# Shaping a helical minibinder against an ASCH domain

The site on this ASCH domain-containing protein, from an unclassified Actinoplanes, poses a mixed chemical problem. Positively charged side chains lie among aromatic rings and exposed loops, so a binder has to cover greasy surface while giving polar groups a substitute for the water it displaces.

Target sequence: MSTLRAITLRAPWSEAVAVGAKLVENRAVNIKWRGEIAIHAGMQADPAADSDSRIIGLLGENASHAATRGAIVAVARLVGCHQARQPDDPSLTCCGRWGMRLYRGKPAWHLVLADVRRLPKPVPCRGYLHIGWWAKDAVEAEVRAQLDSSLSAA

Starting binder, 84 residues: MDTEEEKEEKRDFAIPMALELDDEYEYLRRRLRRLVRKFREAEPSSREELRRLIREFRALGADFRYLIFFLGNHVDFAEEELLG

Folding the sequences together gives this model.
Amino acid sequence: MSTLRAITLRAPWSEAVAVGAKLVENRAVNIKWRGEIAIHAGMQADPAADSDSRIIGLLGENASHAATRGAIVAVARLVGCHQARQPDDPSLTCCGRWGMRLYRGKPAWHLVLADVRRLPKPVPCRGYLHIGWWAKDAVEAEVRAQLDSSLSAA
Amino acid sequence: MDTEEEKEEKRDFAIPMALELDDEYEYLRRRLRRLVRKFREAEPSSREELRRLIREFRALGADFRYLIFFLGNHVDFAEEELLG
């Protein structure tokens, strides 16, 4: 296994991250590690997302059908992880429109992403349920080659 | 053939994934039981309630399909990396 961690999201949520708009992922667990994280689009779409006003405004109607599946589409940096604030506190930030208060009936953990870099071409691979699953060596090599090429072109 | 260290690393990767599949199944199973109870208790004449329940069944079906795909990926990993 490589040193590249990944997280799998259903389409079109993966695309919302890849375009740099969705910078908070909501999960049930605290994540203690930080750093580089690949954004993997799973093989299944989330049909509820096609009626979500945020997705419609960002990606249009039918976004789940159009989005890439079964591939790494971007690389970001996991910069924070905290539970959603229940009371409002002006000195604390609770992640805007992409942050949920509850995930599966409990206070959501907000995984905060930054520095999203979209890959020029999706890198096909299997995804896994585990947050921070490790990419295979060949997948990491292709992702890093694309990031190097993207930086040169920029 | 993998070294013993490489085999242990792959098992350490695979075991948590299998446990998370089990946890996800339990969550979906509980959702199904609750949804079936709601369906049994629904007013027969309420078309709006019935439409809402049908949408909930459809969404749950999609979530089960997603779990099945992850299970298939676990099987493929085990065949390729743990048996190979």
């Amino acid at each position: 296994m490589s040193t590249l961690r990944a997280i799998t999201l259903r389409a079109p949520w993966s695309e919302a991250v890849a375009v740099g708009a969705k910078l908070v992922e909501n999960r049930a667990v605290n994540i203690k590690w930080r750093g580089e994280i690949a954004i993997h689009a799973g093989m299944q779409a989330d049909p509820a997302a096609d009626s979500d006003s945020r997705i419609i405004g960002l990606l249009g109607e039918n976004a789940s059908h159009a989005a890439t599946r079964g591939a790494i589409v971007a690389v970001a940096r996991l910069v924070g992880c905290h539970q959603a604030r229940q009371p409002d506190d002006p000195s604390l930030t609770c992640c805007g429109r992409w942050g949920m208060r509850l995930y599966r009936g409990k206070p959501a953990w907000h995984l905060v992403l930054a520095d999203v870099r979209r890959l020029p071409k999706p890198v096909p691979c299997r995804g896994y349920l585990h947050i921070g699953w490790w990419a295979k060596d060949a997948v990491e090599a292709e992702v890093r080659a694309q990031l190097d090429s993207s930086l040169s072109a920029a | 053939m993998d070294t013993e260290e490489e085999k242990e690393e792959k098992r350490d990767f695979a075991i948590p994934m299998a446990l998370e599949l089990d946890d996800e199944y339990e969550y979906l199973r509980r959702r199904l039981r609750r949804l079936v109870r709601k369906f049994r208790e629904a007013e027969p004449s309420s078309r709006e309630e019935l439409r809402r329940l049908i949408r909930e069944f459809r969404a749950l079906g999609a979530d089960f399909r997603y779990l099945i795909f992850f299970l298939g990926n676990h099987v493929d990993f085990a065949e390729e990396e743990l048996l190979g």

All structures and binding outcomes here come from computational prediction, and none is measured.

The binder meets the site with two helices. Each variant is compared with the reference, meaning the best design so far, and its replacements are discarded unless stated otherwise. Target residues are always labelled as such, and the rest belong to the binder.

## Arginine in place of Glu20, glutamate in place of Arg65, asparagine in place of Asp76

On helix 1, Glu20 hydrogen-bonds to target His130. On helix 2, Arg65 grazes target Gln44, and Asp76 forms a salt bridge with target Arg126. The variant's predicted grip is far looser than before, with no reliable placement. Removing two acids that face a basic site may be responsible, though the replacements cannot be separated.

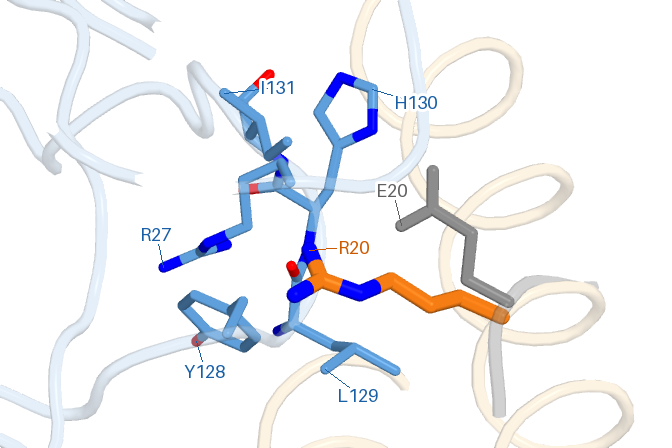
Arginine in place of Glu20, overlaid on the reference pose near target His130, with the old side chain gray, the new one orange and target residues blue. Here and below, any dashes link polar atoms that lie close in one sampled model; the discussion ignores those that don't recur across predictions.

## Serine in place of Phe77

Phe77, on helix 2, rests against target Met1 and Tyr128. This variant is predicted to be affinity-lowering. Its bound arrangement is uncertain, but a small polar serine probably cannot cover the nonpolar surface that the ring does.

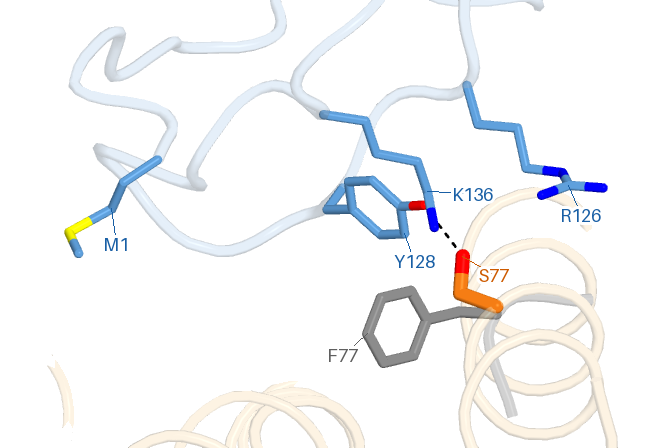
Serine in place of Phe77, near target Met1 and Tyr128.

## Isoleucine in place of Asn73, alanine in place of Glu80

Along helix 2, Asn73 hydrogen-bonds to the backbone of target Gly127, while Glu80 pairs with target Arg126 and Lys136. In the model, these replacements appear to leave the binder much worse at binding. No dependable pose emerges. Neither new side chain can form such polar interactions, so either could contribute.

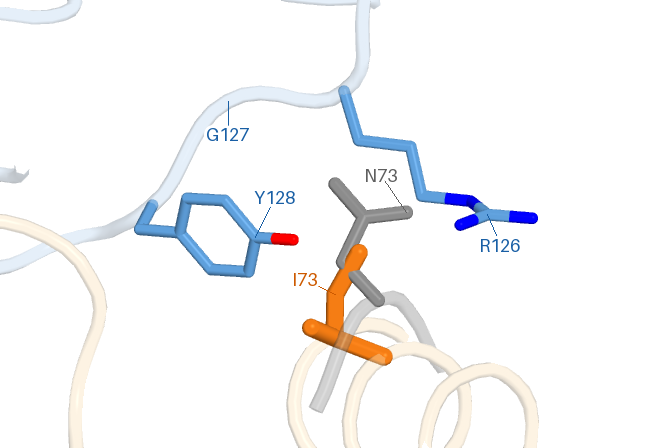
Isoleucine in place of Asn73, overlaid on the reference pose beside target Arg126, Gly127 and Tyr128.

## Phenylalanine in place of Tyr66, glycine in place of Asp76

Tyr66, on helix 2, lies against target Arg10 and Gln44, and Asp76 pairs with target Arg126. When both replacements enter the reference, predicted binding declines sharply. The docking is unresolved. Possible causes include the missing hydroxyl, the missing charge and glycine's tendency to loosen helices.

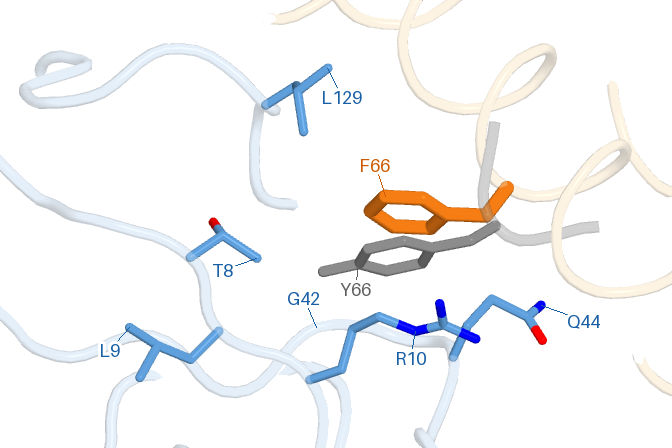
Phenylalanine in place of Tyr66, near target Arg10 and Gln44.

## Tyrosine in place of Ala62

Ala62, on helix 2, only brushes target Arg10. The variant's modelled grip is much looser, and it finds no convincing position. As this is a lone replacement, a reasonable inference is that the spot lacks room for a ring.

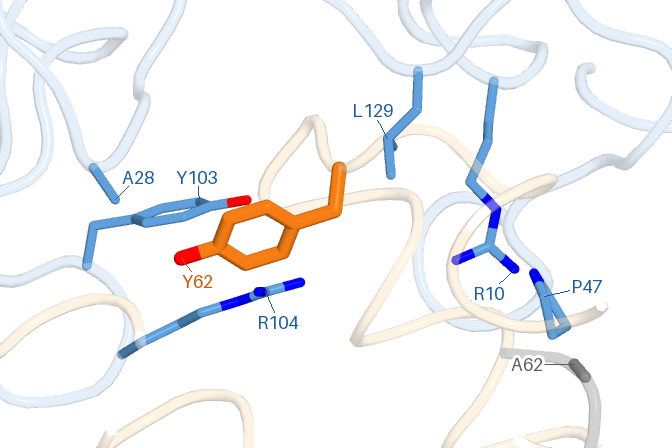
Tyrosine in place of Ala62, overlaid on the reference pose near target Arg10 and Pro47.

## Isoleucine in place of Phe13, glutamine in place of Asn73

Phe13, on helix 1, nestles among target Tyr128, Trp133 and Trp134, while Asn73 bonds to target Gly127. The prediction marks this variant as strongly affinity-lowering, without a trustworthy pose. Isoleucine may fit the aromatic cluster poorly, or the longer glutamine may overshoot its backbone partner.

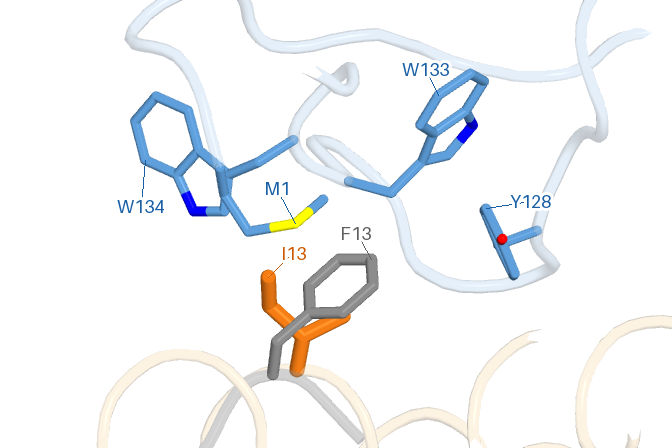
Isoleucine in place of Phe13, overlaid on the reference pose among target Tyr128, Trp133 and Trp134.

## Phenylalanine in place of Arg65, asparagine in place of Tyr66

Arg65 scarcely reaches target Gln44, whereas Tyr66 contacts target Arg10 and Gln44. As modelled, the binder appears worse at binding.

Phe65 finds no lasting partner, and Asn66 just skims target Leu129. The binder shifts, bringing Met17 against target His130 while Glu20 loses its hydrogen bonds there. Changes on one helix can apparently disturb the other's contacts.

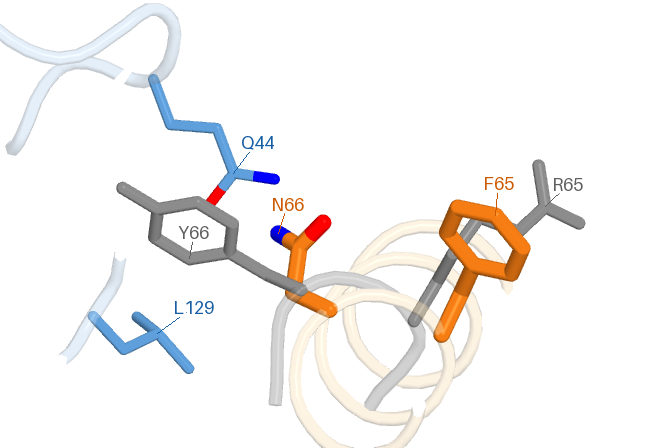
Phenylalanine in place of Arg65 and asparagine in place of Tyr66, near target Gln44 and Leu129, with the old binder overlaid on the new pose.

## Arginine in place of Glu20, glutamine in place of Glu24

Glu20 bonds to target His130, and Glu24, one turn along, forms a salt bridge with target Arg104. With these replacements, computed binding falls steeply. No clear pose results, though making this face more positive plausibly suits the target's arginine badly.

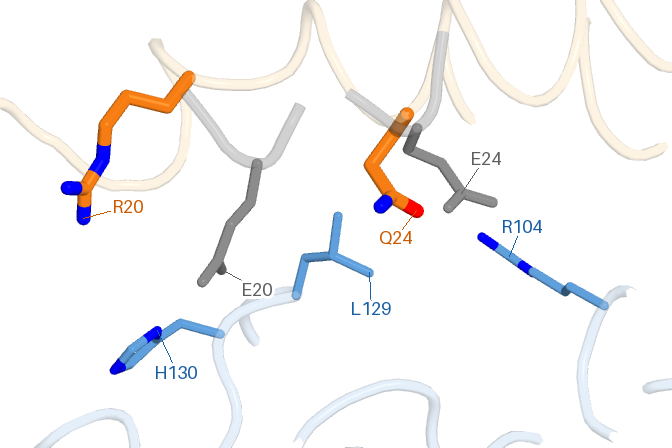
Arginine in place of Glu20 and glutamine in place of Glu24, overlaid on the reference pose near target Arg104 and His130.

## Asparagine in place of Glu24, leucine in place of Phe69, aspartate in place of Phe70

Glu24 pairs with target Arg104. On helix 2, Phe69 has no regular partner, while Phe70 covers target Thr8, Gly127, Tyr128 and Leu129. The predicted grip is far weaker, and the placement is unreliable. Burying aspartate where a ring sat is probably costly, although the other replacements may share the blame.

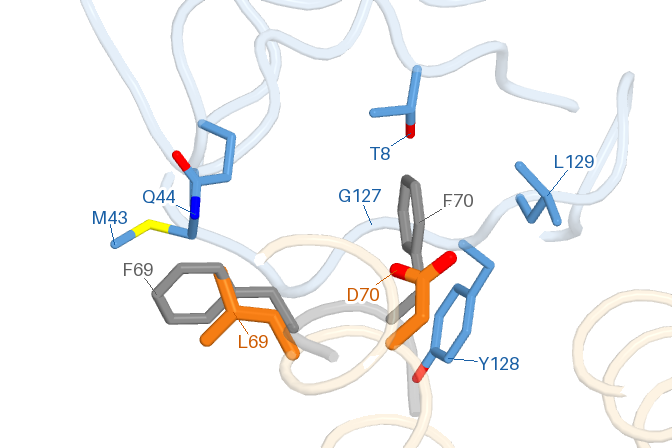
Leucine in place of Phe69 and aspartate in place of Phe70, overlaid on the reference pose near target Met43, Tyr128 and Leu129.

## Lysine in place of Glu9, tyrosine in place of Phe69, methionine in place of Phe70

Glu9, on helix 1, grazes target Met1. Phe69 makes no consistent contact, and Phe70 sits on target Thr8 and the target's Gly127 to Leu129 loop. This variant is predicted to be affinity-enhancing and becomes the reference, carrying all three replacements forward.

Tyr69 reaches target Met43, Met70 keeps the loop covered, and Lys9 has no stable contact here. Pro16 and Met17 now meet target His130, and Leu21 meets target Leu129. Meanwhile, Glu20 loses its hydrogen bonds to target His130, and Tyr66 leaves target Arg10. Broader packing may outweigh those losses, but no single replacement can take the credit.

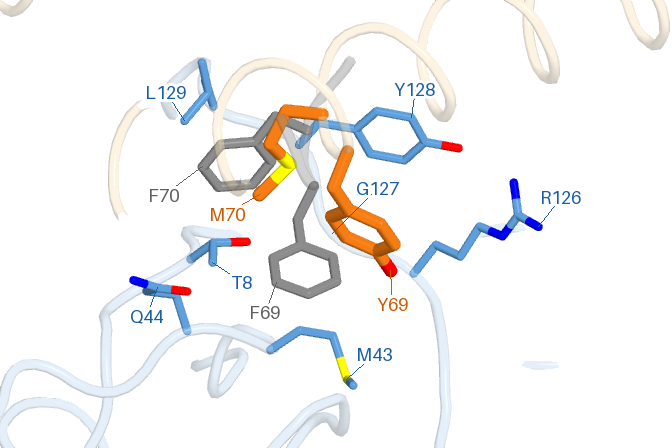
Tyrosine in place of Phe69 and methionine in place of Phe70, near target Met43, Tyr128 and Leu129.

## Glutamine in place of Glu20, leucine in place of Tyr27, glycine in place of Met70

Glu20 now leans on target Leu129 and His130, Tyr27 of helix 1 on target Arg104, and Met70 on the loop around target Tyr128. The modelled binder appears much worse at binding, with no settled pose. Glycine would leave that loop uncovered, which is one of several possible causes.

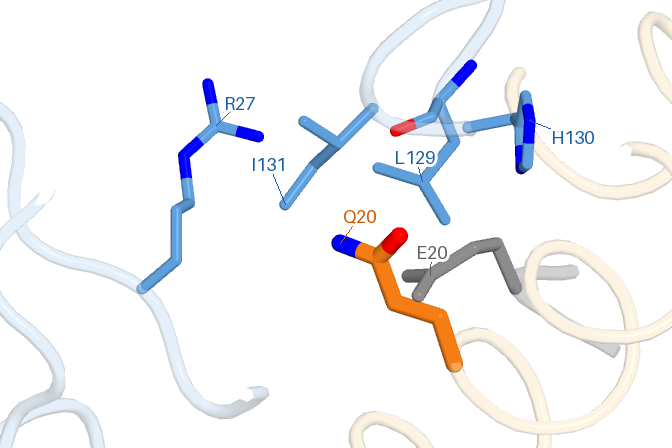
Glutamine in place of Glu20, near target Leu129 and His130.

## Asparagine in place of Met17, methionine in place of Glu24, threonine in place of Tyr66

Met17 touches target Tyr128 and His130, Glu24 pairs with target Arg104, and Tyr66 contacts target Met43 and Gln44. When these replacements are introduced, predicted binding drops heavily. Without a credible pose, the lost charge and the two shortened side chains are only suspects.

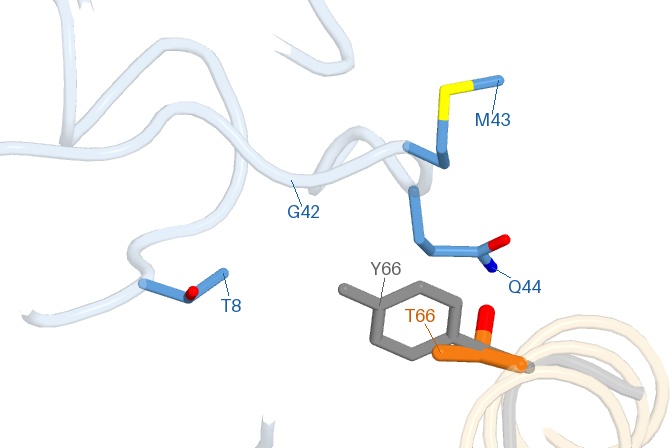
Threonine in place of Tyr66, overlaid on the reference pose near target Met43 and Gln44.

## Glutamate in place of Asp22, glutamate in place of Tyr66

Asp22, on helix 1, has no sustained contact, while Tyr66 lies against target Met43 and Gln44. The variant's predicted grip is tighter than before, and both replacements join the reference.

Glu66 hydrogen-bonds to the backbone of target Met43 and Gln44 and touches target Arg10. Elsewhere, Glu20 regains its bonds to target His130 as Pro16 and Met17 leave that residue, and Ala62 meets target Pro47. A carboxylate suits backbone amides beside an arginine, so Glu66 seems a likelier contributor than the still unengaged Glu22, though neither is tested alone.

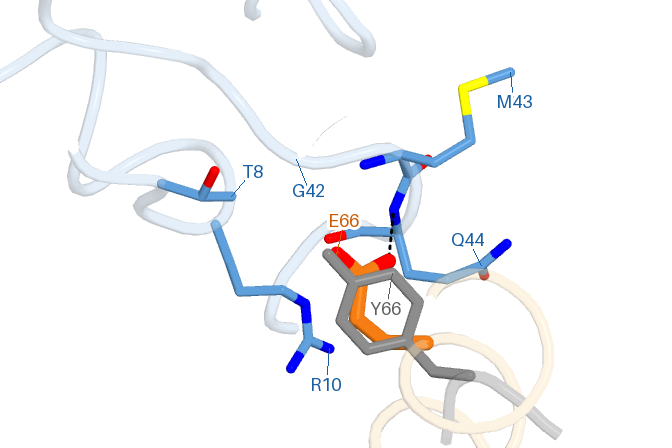
Glutamate in place of Tyr66, near target Arg10, Met43 and Gln44.

## Aspartate in place of Glu24, tryptophan in place of Ala62

Glu24 engages target Arg104 and Leu129, and Ala62 sits against target Pro47. The computation classes this variant as severely affinity-lowering and leaves its placement in doubt. Crowding by tryptophan would agree with the earlier tyrosine result, but the shorter acid may also fall short of its partner.

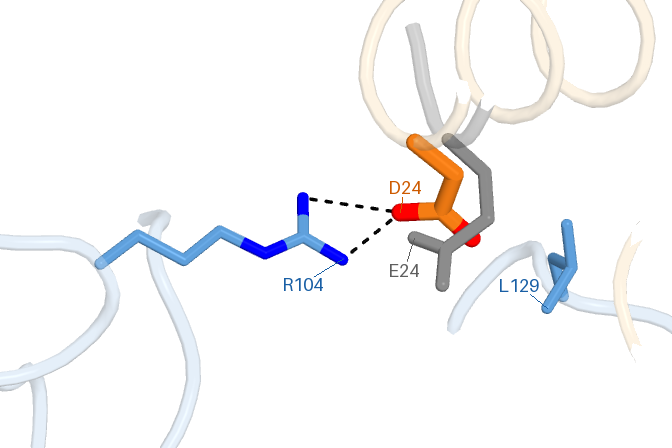
Aspartate in place of Glu24, near target Arg104 and Leu129.

## Glutamate in place of Asp63

Asp63, on helix 2, forms a salt bridge with target Arg10, close to the like-charged target Asp46. In the model, the longer acid appears to leave the binder worse at binding.

Glu63 keeps the bridge, yet Lys9 loses contacts it has by now made with target Ser2 and Trp134, and Phe13 parts from target Tyr128. Local contacts do not explain the decline, but the extra length may nudge the whole binder.

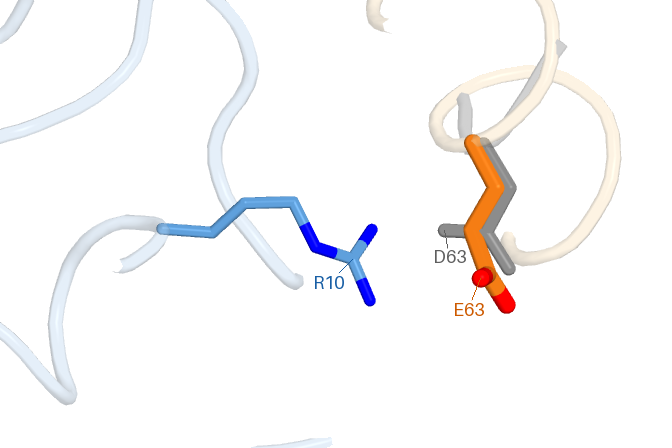
Glutamate in place of Asp63, beside target Arg10.

## Threonine in place of Tyr27, valine in place of Ala59, glutamine in place of Glu80

Tyr27 rests on target Arg104, Ala59 of helix 2 skims target Pro47 and Ala48, and Glu80 bridges target Arg126 and Lys136. With all three replaced, expected binding declines greatly. The pose is indeterminate, so lost packing, added bulk and lost charge all remain candidates.

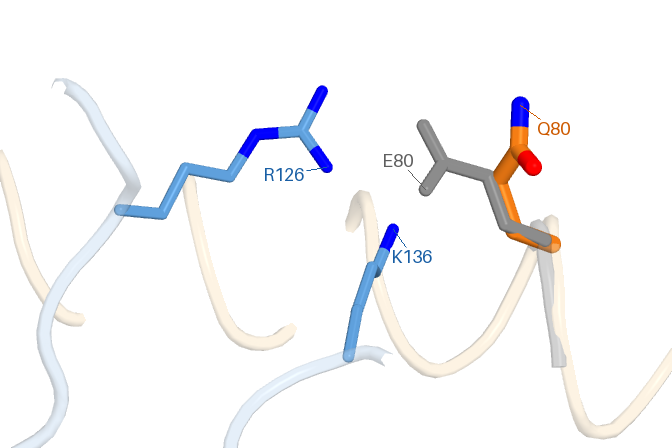
Glutamine in place of Glu80, overlaid on the reference pose near target Arg126 and Lys136.

## Glutamate in place of Met17

Met17, on helix 1, lies against target Tyr128. This variant's computed grip is tighter, and it becomes the reference.

Glu17 keeps that contact, adds target Leu129, and hydrogen-bonds to the backbone of target Leu129 and His130 as well as the histidine's side chain. Glu20 gives up its own backbone bond there. The gain probably arises because glutamate's carbon stem preserves packing while its tip satisfies the loop's polar groups.

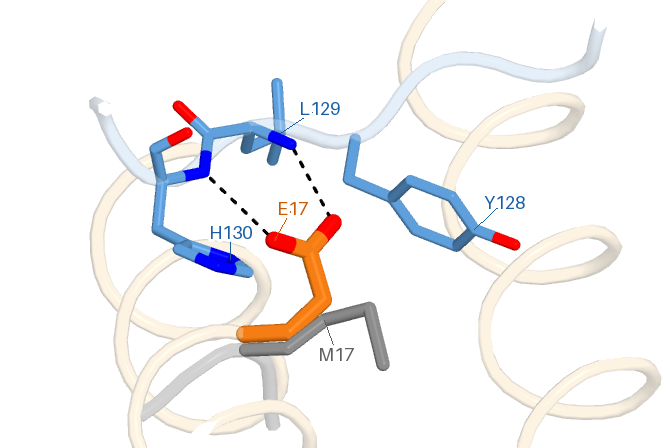
Glutamate in place of Met17, near target Tyr128, Leu129 and His130.

## Aspartate in place of Glu20

Glu20 rests on target Leu129 and His130. When aspartate enters the reference, predicted binding declines steeply.

Asp20 hardly reaches either residue. Glu17 also loses its packing on target Tyr128 and Leu129 and its backbone bond to the latter, although His74 picks up contacts with both. Since the charge is unchanged, reach seems to matter here.

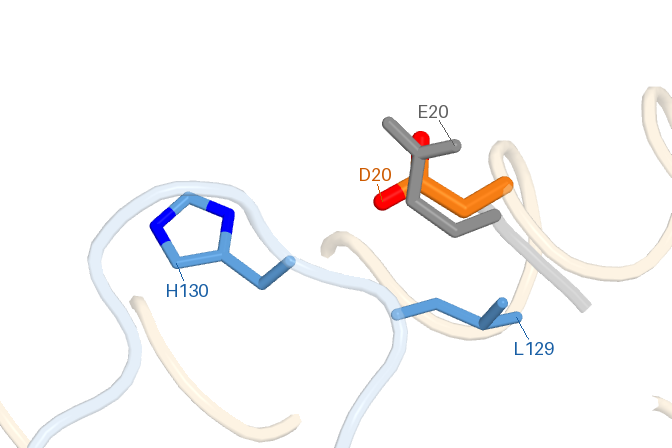
Aspartate in place of Glu20, near target Leu129 and His130.

## What this target wants from a binder

The best design is the variant that introduces Glu17, and it is predicted to bind far better than the start. It also carries Lys9, Glu22, Glu66, Tyr69 and Met70.

Final sequence: MDTEEEKEKKRDFAIPEALELEDEYEYLRRRLRRLVRKFREAEPSSREELRRLIREFRALGADFRELIYMLGNHVDFAEEELLG

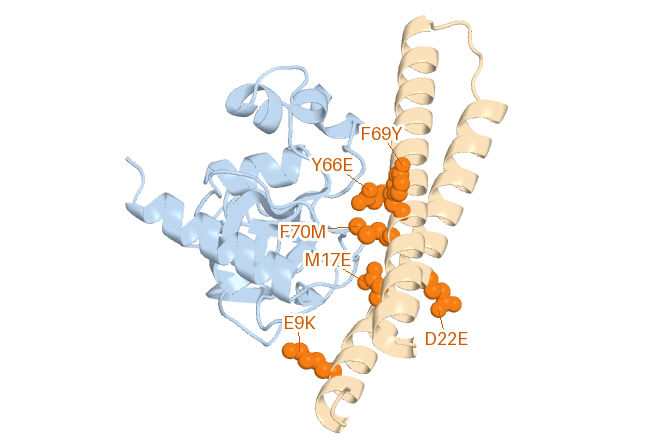
The final complex, with the target pale blue, the binder pale orange and side chains that differ from the start as orange spheres.

The predictions favor glutamates at binder positions 17 and 66, where they can bond to the backbone of two target loops. Further acids meet the target's positive charges: Glu24 pairs with target Arg104, Asp63 with target Arg10, Asp76 with target Arg126, and Glu80 with target Arg126 and Lys136.

For packing, they favor Phe13 in the target's aromatic cluster, Tyr27 on target Arg104, Tyr69 on target Met43, Phe77 on target Met1, and a substantial nonpolar residue such as Met70 over the loop that Asn73 also bonds to. Most of these preferences rest on combined replacements, so they are less certain individually.

The lone replacements give the clearest warnings. The predictions argue against a bulky ring at position 62 or a small polar residue at 77, and against treating the two acids as interchangeable: position 20 does better with glutamate's reach, and position 63 with the shorter aspartate.